# Side-chain edits in a minibinder against a NIPSNAP domain-containing protein

The target, a NIPSNAP domain-containing protein from Bacteroidota: MKTIYTLLMTVMAAATTFAQPIQCFFAISTESPREVMMATDKLMNSEFGKSFPASVALYQEAFNGEQAHTHTLGFTFEDAETMQKAWSMWFSSEEVMGWEKAINPISDNTGEWMTMPLVLEGDISKDQVFMRWAIDVTGDANMYMKEWTKFTEGAIERGMDMSSYGLSAVMAGVADNDMTHYVFIGAPDIPTMMGRMMTLQKDEEFAAFSARVGGIRTILHQDMLMSIRAWNVPE

The starting 74-residue helical binder: MEMSEEEEEEYKKKMMKSFENFEKRMELWIDEVKEDGGDDEDDKEIMKKMEKMMSEMEELMFFMLENYEVFLMF

The predicted pose of the binder on its target:
Amino acid sequence: MKTIYTLLMTVMAAATTFAQPIQCFFAISTESPREVMMATDKLMNSEFGKSFPASVALYQEAFNGEQAHTHTLGFTFEDAETMQKAWSMWFSSEEVMGWEKAINPISDNTGEWMTMPLVLEGDISKDQVFMRWAIDVTGDANMYMKEWTKFTEGAIERGMDMSSYGLSAVMAGVADNDMTHYVFIGAPDIPTMMGRMMTLQKDEEFAAFSARVGGIRTILHQDMLMSIRAWNVPE
Amino acid sequence: MEMSEEEEEEYKKKMMKSFENFEKRMELWIDEVKEDGGDDEDDKEIMKKMEKMMSEMEELMFFMLENYEVFLMF
Repeated sequence: MKTIYTLLMTVMAAATTFAQPIQCFFAISTESPREVMMATDKLMNSEFGKSFPASVALYQEAFNGEQAHTHTLGFTFEDAETMQKAWSMWFSSEEVMGWEKAINPISDNTGEWMTMPLVLEGDISKDQVFMRWAIDVTGDANMYMKEWTKFTEGAIERGMDMSSYGLSAVMAGVADNDMTHYVFIGAPDIPTMMGRMMTLQKDEEFAAFSARVGGIRTILHQDMLMSIRAWNVPE
Repeated sequence: MEMSEEEEEEYKKKMMKSFENFEKRMELWIDEVKEDGGDDEDDKEIMKKMEKMMSEMEELMFFMLENYEVFLMF
């Protein structure tokens, strides 16, 4: 499984200069998700796992079209320096070696990428489902970020029921050749997500946002992440 | 952002396929727990969560099929 880490390792040094949160995602295809969850739970509840300086979550993929991955393991680091320390611990850990031996025979790596949240609002740990859009910002990326920020801040001011949401830049990895950004909206459950989508469907400011950015980005695909289990969640 | 009838139909097919794949994976997990006896409280909690999610996912799929445009406006 050393290939699962190859692209991510080449960019760690560059990432250490950032003072903002960083997320790493490892997409896998497995027909044994229970065994993956149990092995990961064993790792994260070990002394190594408890001391590991990152929030970790295992997600079930849904609505991801023809993409091969079935699950995603997500890591959230407070900043780049923390991430560098965390990966140093990870690659030298006997417990991680044991975890790798457990999951390598039952899973295939289908992608890995590192993102830098440009906007990250709300408490991700309180949401259980995340609708996510992979986008290719082909025009002015700063304009897309300004429009997303303007819309989401305006939505909160208008009293729209929102919890966690964000926009992240892809810093490294291979998930989609053209993907430059992700946006996401979280919800505590699926009925709440549906209600939020219904509200957006009728929101004139969302339609205006969509019209303004339509010429500077392409939506590549969407997926939904459903939290199976999380570890080291901040209080 | 505008879709032809062909693009719309392809989007809907991908959505239904994704739901079917999700359903199949959840059934495999449930079958695996049953083969192992299914007595672990952790297994029961996860299965309950997954069964609830599967039912809710079907409703979400129907919503997305009827209201797909909002999901393409981001």

The target's site comprised a hydrophobic stretch (I190, M194, M197, M224, M226), an aromatic-rich region (W133, W148, F206), a polar loop (N64 to Q67) and a flank around R34. All structures and binding effects described here were computed, not measured. Each step edited the template, the best design so far, and was compared with it. Edits always name binder residues.

## 1. F71L

F71, in the binder's third helix, packed against target M131, M197 and Q222. With leucine, the design ranked worse and was set aside. The backbone hydrogen bond to target W133 survived, but both methionine contacts disappeared, suggesting that leucine was too small to reach them.

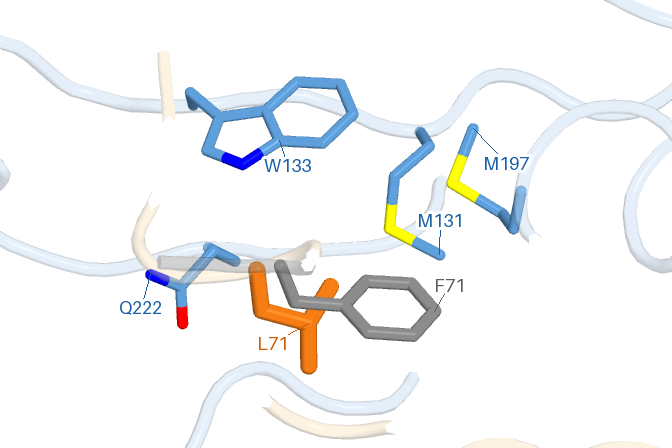
F71L near target M131, W133, M197 and Q222, with the old side chain gray, the new one orange and target residues blue. In every panel, a dashed line is a polar contact in that particular model; the text goes by what most predictions agree on, which may be fewer bonds.

## 2. M57G

M57, in the second helix, lay against target F63, I190, M224 and M226. The modelled interaction became far stronger, and this design became the template. Glycine only grazed target F63 and I190, while binder M26 gained contact with target Q60 and M226. Glycine usually destabilizes helices, so the gain may reflect relief of crowding.

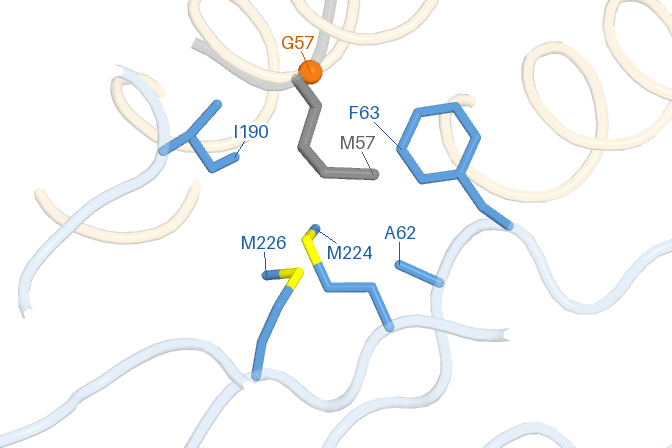
M57G beside target F63, I190, M224 and M226.

## 3. W29Y

W29, in the first helix, covered target P33, R34, M37 and I228 and hydrogen-bonded to Q60. The variant ranked worse and was dropped. Tyrosine retained only P33 and R34, its smaller ring probably leaving this patch underfilled.

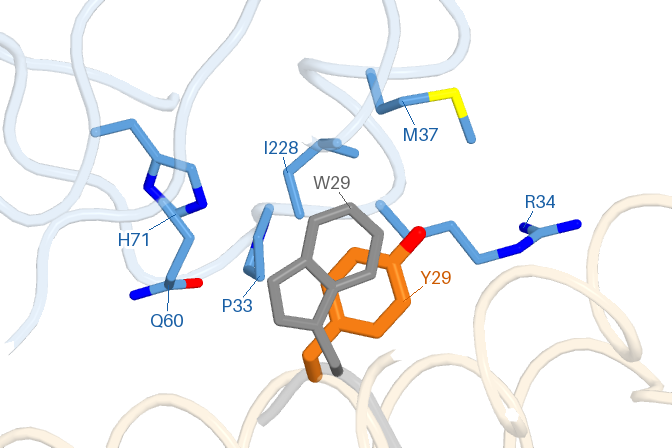
W29Y among target P33, R34, M37, Q60 and I228.

## 4. R25K

R25, in the first helix, touched target T70 and hydrogen-bonded to N64 and the E61 backbone. The ranking hardly moved, and arginine stayed. Lysine lost the E61 bond but kept the others, so either long, basic side chain seemed adequate.

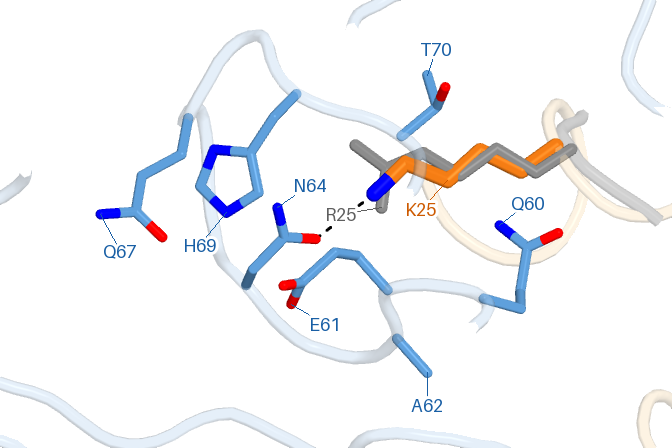
R25K near target E61, N64 and T70.

## 5. F22K + M50A + F63Y

Binder F22 contacted target A62, F63 and M226, and binder M50 brushed target I228. The binder's own F63 rested on target M194, M197 and M198. The combination ranked far worse and was discarded. No reliable bound arrangement emerged, so new contacts could not be assigned. Placing lysine's charge against hydrophobic residues was a plausible, unproven cause.

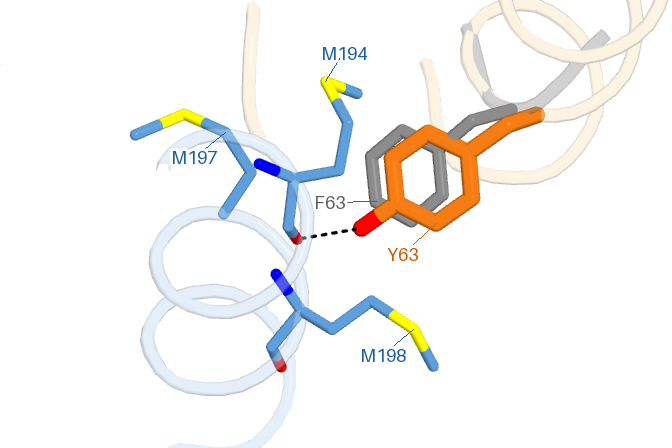
F63Y with target M194, M197 and M198.

## 6. W29Y + M53W + L60F

W29 still occupied the patch around target P33. In the second helix, M53 touched target V129 and M226, and L60 met target F63, M131, I190, M194 and M224. The modelled interaction grew stronger, and all three edits entered the template.

Y29 packed on target P33, R34 and M37, W53 spanned M226 to I228, and F60 added M193 to leucine's contacts. Since W29Y alone had ranked worse, the larger rings probably compensated, with W53 perhaps taking over at target I228. Their separate contributions remained unknown.

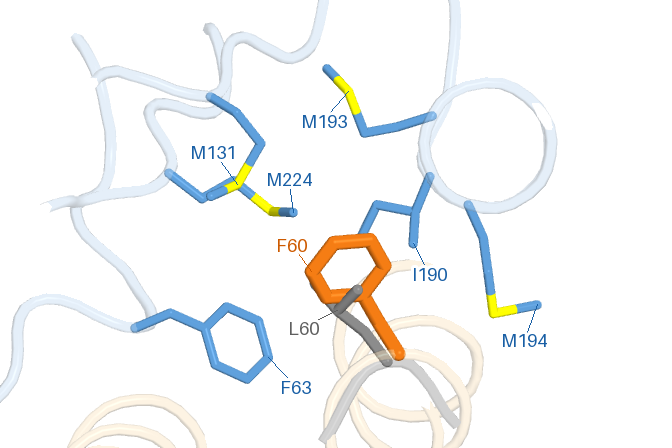
L60F surrounded by target F63, M131, I190, M193, M194 and M224.

## 7. N21R

N21, in the first helix, had no consistent partner on the target. Arginine ranked better and was carried forward. It hydrogen-bonded to the backbone of target G65, and binder R25 regained its bond to the target's E61 backbone. The longer side chain apparently bridged a gap that asparagine could not.

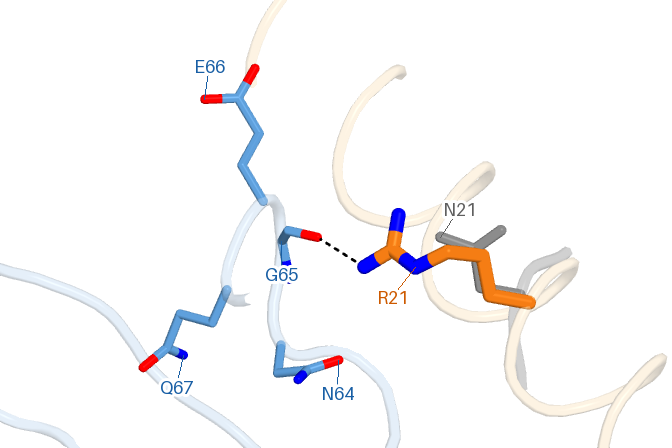
N21R beside the target loop from N64 to Q67.

## 8. N67H + L72V + M73E

Near the binder's C-terminus, N67 hydrogen-bonded to target Q201, L72 skimmed R217 and I219, and M73 packed on F206, A207 and S210. The modelled interaction was far weaker, and the template stood. H67 lost the Q201 bond, E73 shifted toward target I219, and V72 settled among target W133, M197, L200, Q201 and F206. The tail seemed to have rearranged, possibly because glutamate suited methionine's hydrophobic seat poorly.

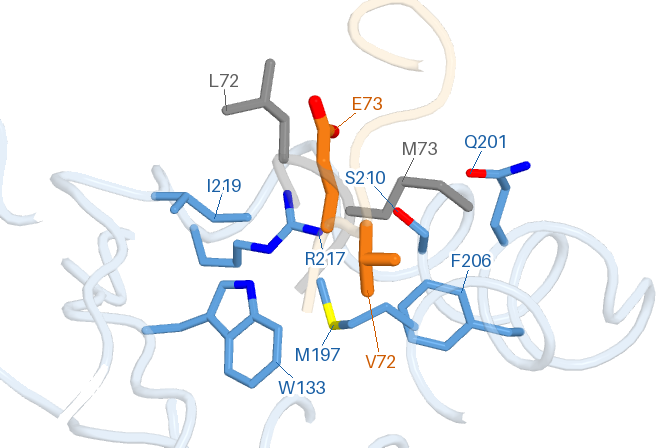
M73E and L72V near target W133, M197, F206, R217 and I219.

## 9. Y29N + F63Y + F71Y

Binder Y29 lay on target P33, R34 and M37, binder F63 on M194, M197 and M198, and binder F71 on M131 and M197. This set ranked far worse and was not kept. N29 held only target P33 and a bond to Q60, Y63 exchanged M197 for a bond to Q201, and Y71 touched only Q222. Lost hydrophobic packing was the likely cost, though no single edit could be blamed.

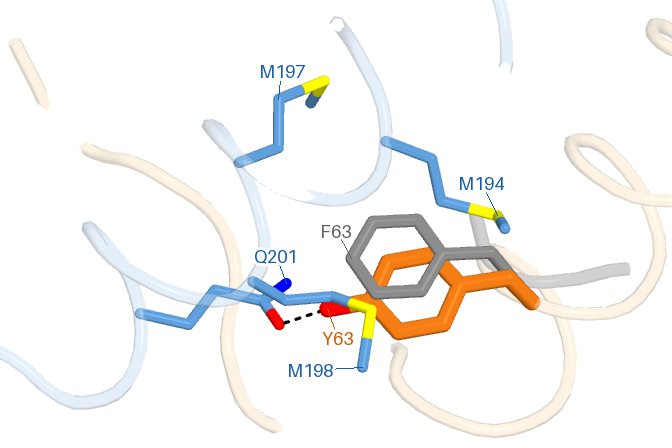
F63Y near target M194, M197, M198 and Q201.

## 10. K14P + E32K + F74Y

In the first helix, K14 formed a salt bridge with target E66, and E32 grazed R34. The terminal F74 nestled among target W133, W148, V183, I185, M197, L200 and F206. The design ranked about the same, leaving the template unchanged. P14 gave up the bridge, K32 formed one with target E35, and Y74 kept most of the pocket contacts. Gains and losses may have cancelled.

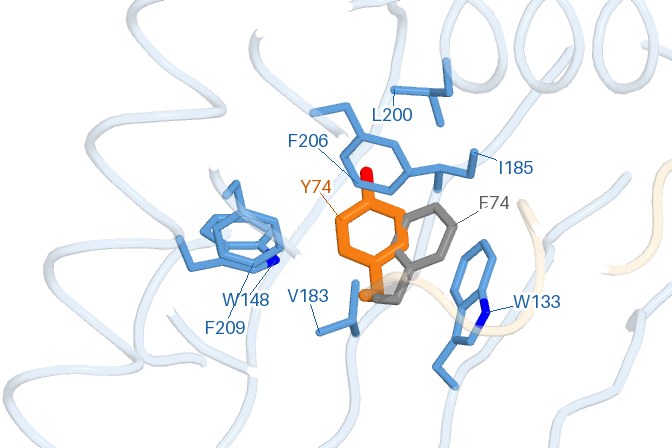
F74Y amid target W133, W148, V183, I185, L200 and F206.

## 11. K14D + D43G + V70Q

Binder K14 and D43 made salt bridges with target E66 and R34, respectively, while V70 packed on target M197, L200, Q201 and F206. The modelled interaction weakened greatly, and the edits were rejected. Both bridges vanished, and Q70 made only a backbone bond to target Q201. Charge repulsion between D14 and target E66 may have compounded these losses.

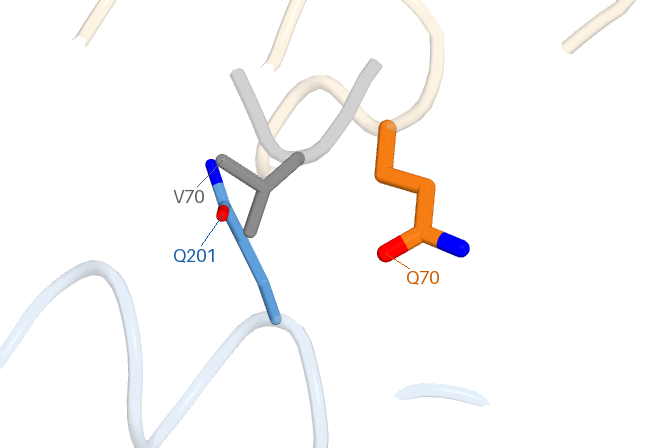
V70Q beside target Q201, with the old binder overlaid on the new pose.

## 12. Y11V + S18W + R21T

Along the first helix, Y11 hydrogen-bonded to target Q222, S18 to the N64 backbone and R21 to the G65 backbone. The resulting design ranked far worse and went no further. V11 and T21 had no lasting contacts, and W18 merely leaned on target G65. The lost hydrogen bonds probably mattered, as might tryptophan's bulk.

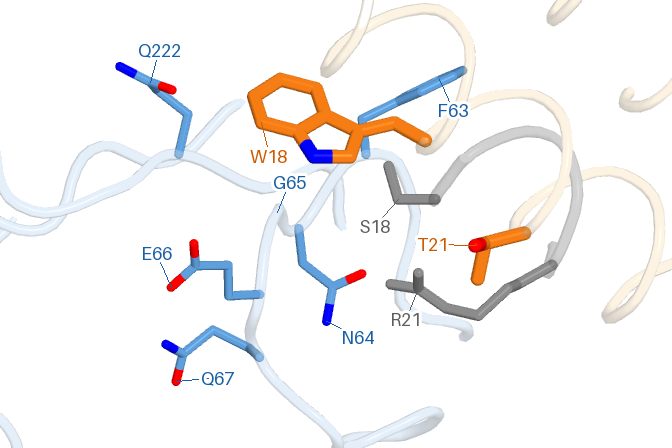
S18W and R21T alongside target F63, N64, G65 and E66.

## 13. V70S

V70, in the third helix, sat against target M197, L200, Q201 and F206. Serine weakened the modelled interaction, so valine remained. Only the Q201 contact persisted, and binder F74 lost target M197. As with glutamine earlier, a polar side chain appeared unable to replace valine's packing.

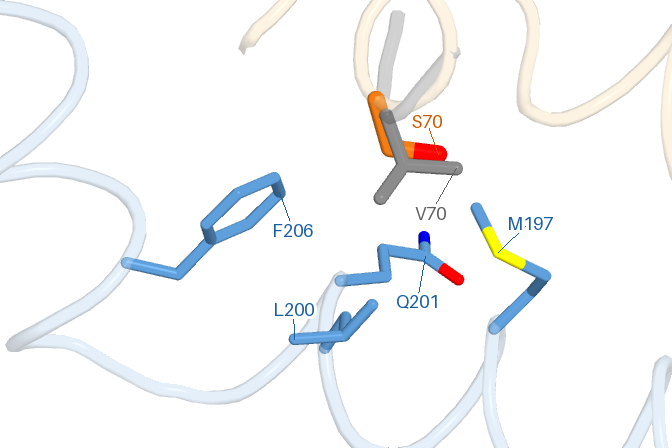
V70S near target M197, L200, Q201 and F206.

## 14. E32S

E32 made only glancing contact with target R34. The modelled interaction was essentially unchanged, and the edit was not adopted. Serine packed on R34 and hydrogen-bonded to it, but such peripheral bonds may gain little over bonds to water.

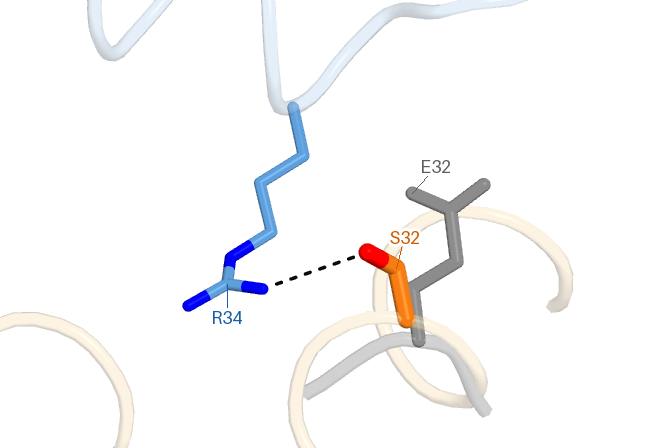
E32S next to target R34.

## 15. F63Y

Binder F63, in the second helix, rested on target M194, M197 and M198. Tyrosine ranked about level, and phenylalanine was retained. The ring kept its packing and added hydrogen bonds to target Q201 and the M197 and M198 backbone, without evident benefit. This tolerance suggested that the accompanying edits drove the declines in steps 5 and 9.

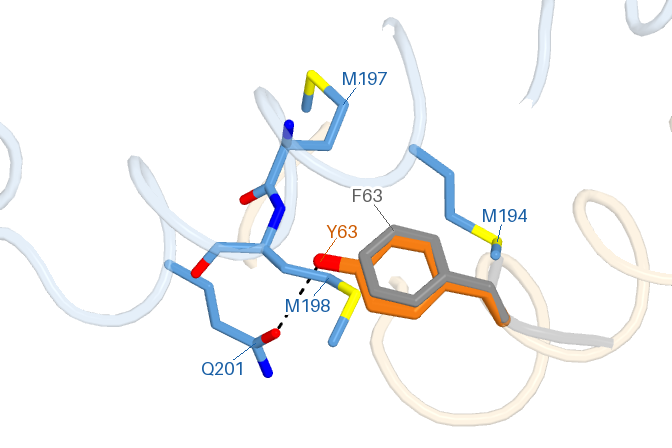
F63Y against target M194, M197, M198 and Q201.

## The final design and the target's preferences

The best design, from step 7, carried N21R + W29Y + M53W + M57G + L60F: MEMSEEEEEEYKKKMMKSFERFEKRMELYIDEVKEDGGDDEDDKEIMKKMEKWMSEGEEFMFFMLENYEVFLMF

It ranked far better than the starting binder, with a confidently predicted interface.

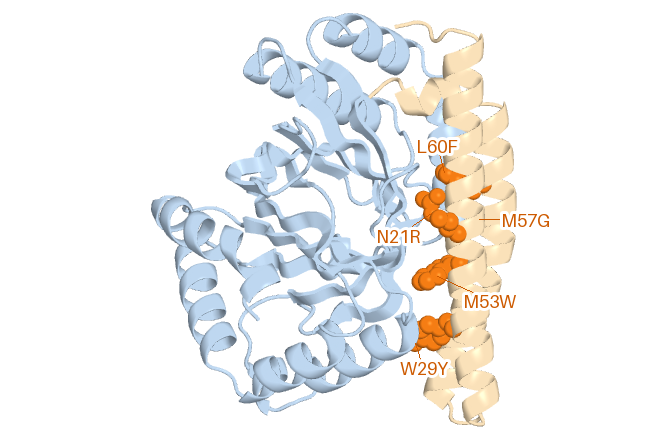
The final complex, with the target pale blue, the binder pale orange and side chains that differ from the start as orange spheres.

The predictions favored hydrophobic packing around the target's methionines and aromatic pocket, carried by binder F22, W53, F60, F63, V70, F71, M73 and F74. Single edits supported phenylalanine over leucine at 71, valine over serine at 70, and either phenylalanine or tyrosine at 63. Position 57 did much better with glycine than methionine. Position 29 favored a large aromatic ring, with tyrosine accepted only alongside W53 and F60.

Along the target's polar loop, the models preferred arginine at binder position 21 and accepted either arginine or lysine at 25, whereas position 32 was permissive. Grouped edits gave less specific support for keeping Y11, S18 and N67 as hydrogen-bonding partners and D43 opposite target R34. Overall, the predictions argued against crowding position 57, shrinking the side chains at 70 and 71, and placing charges on the hydrophobic face.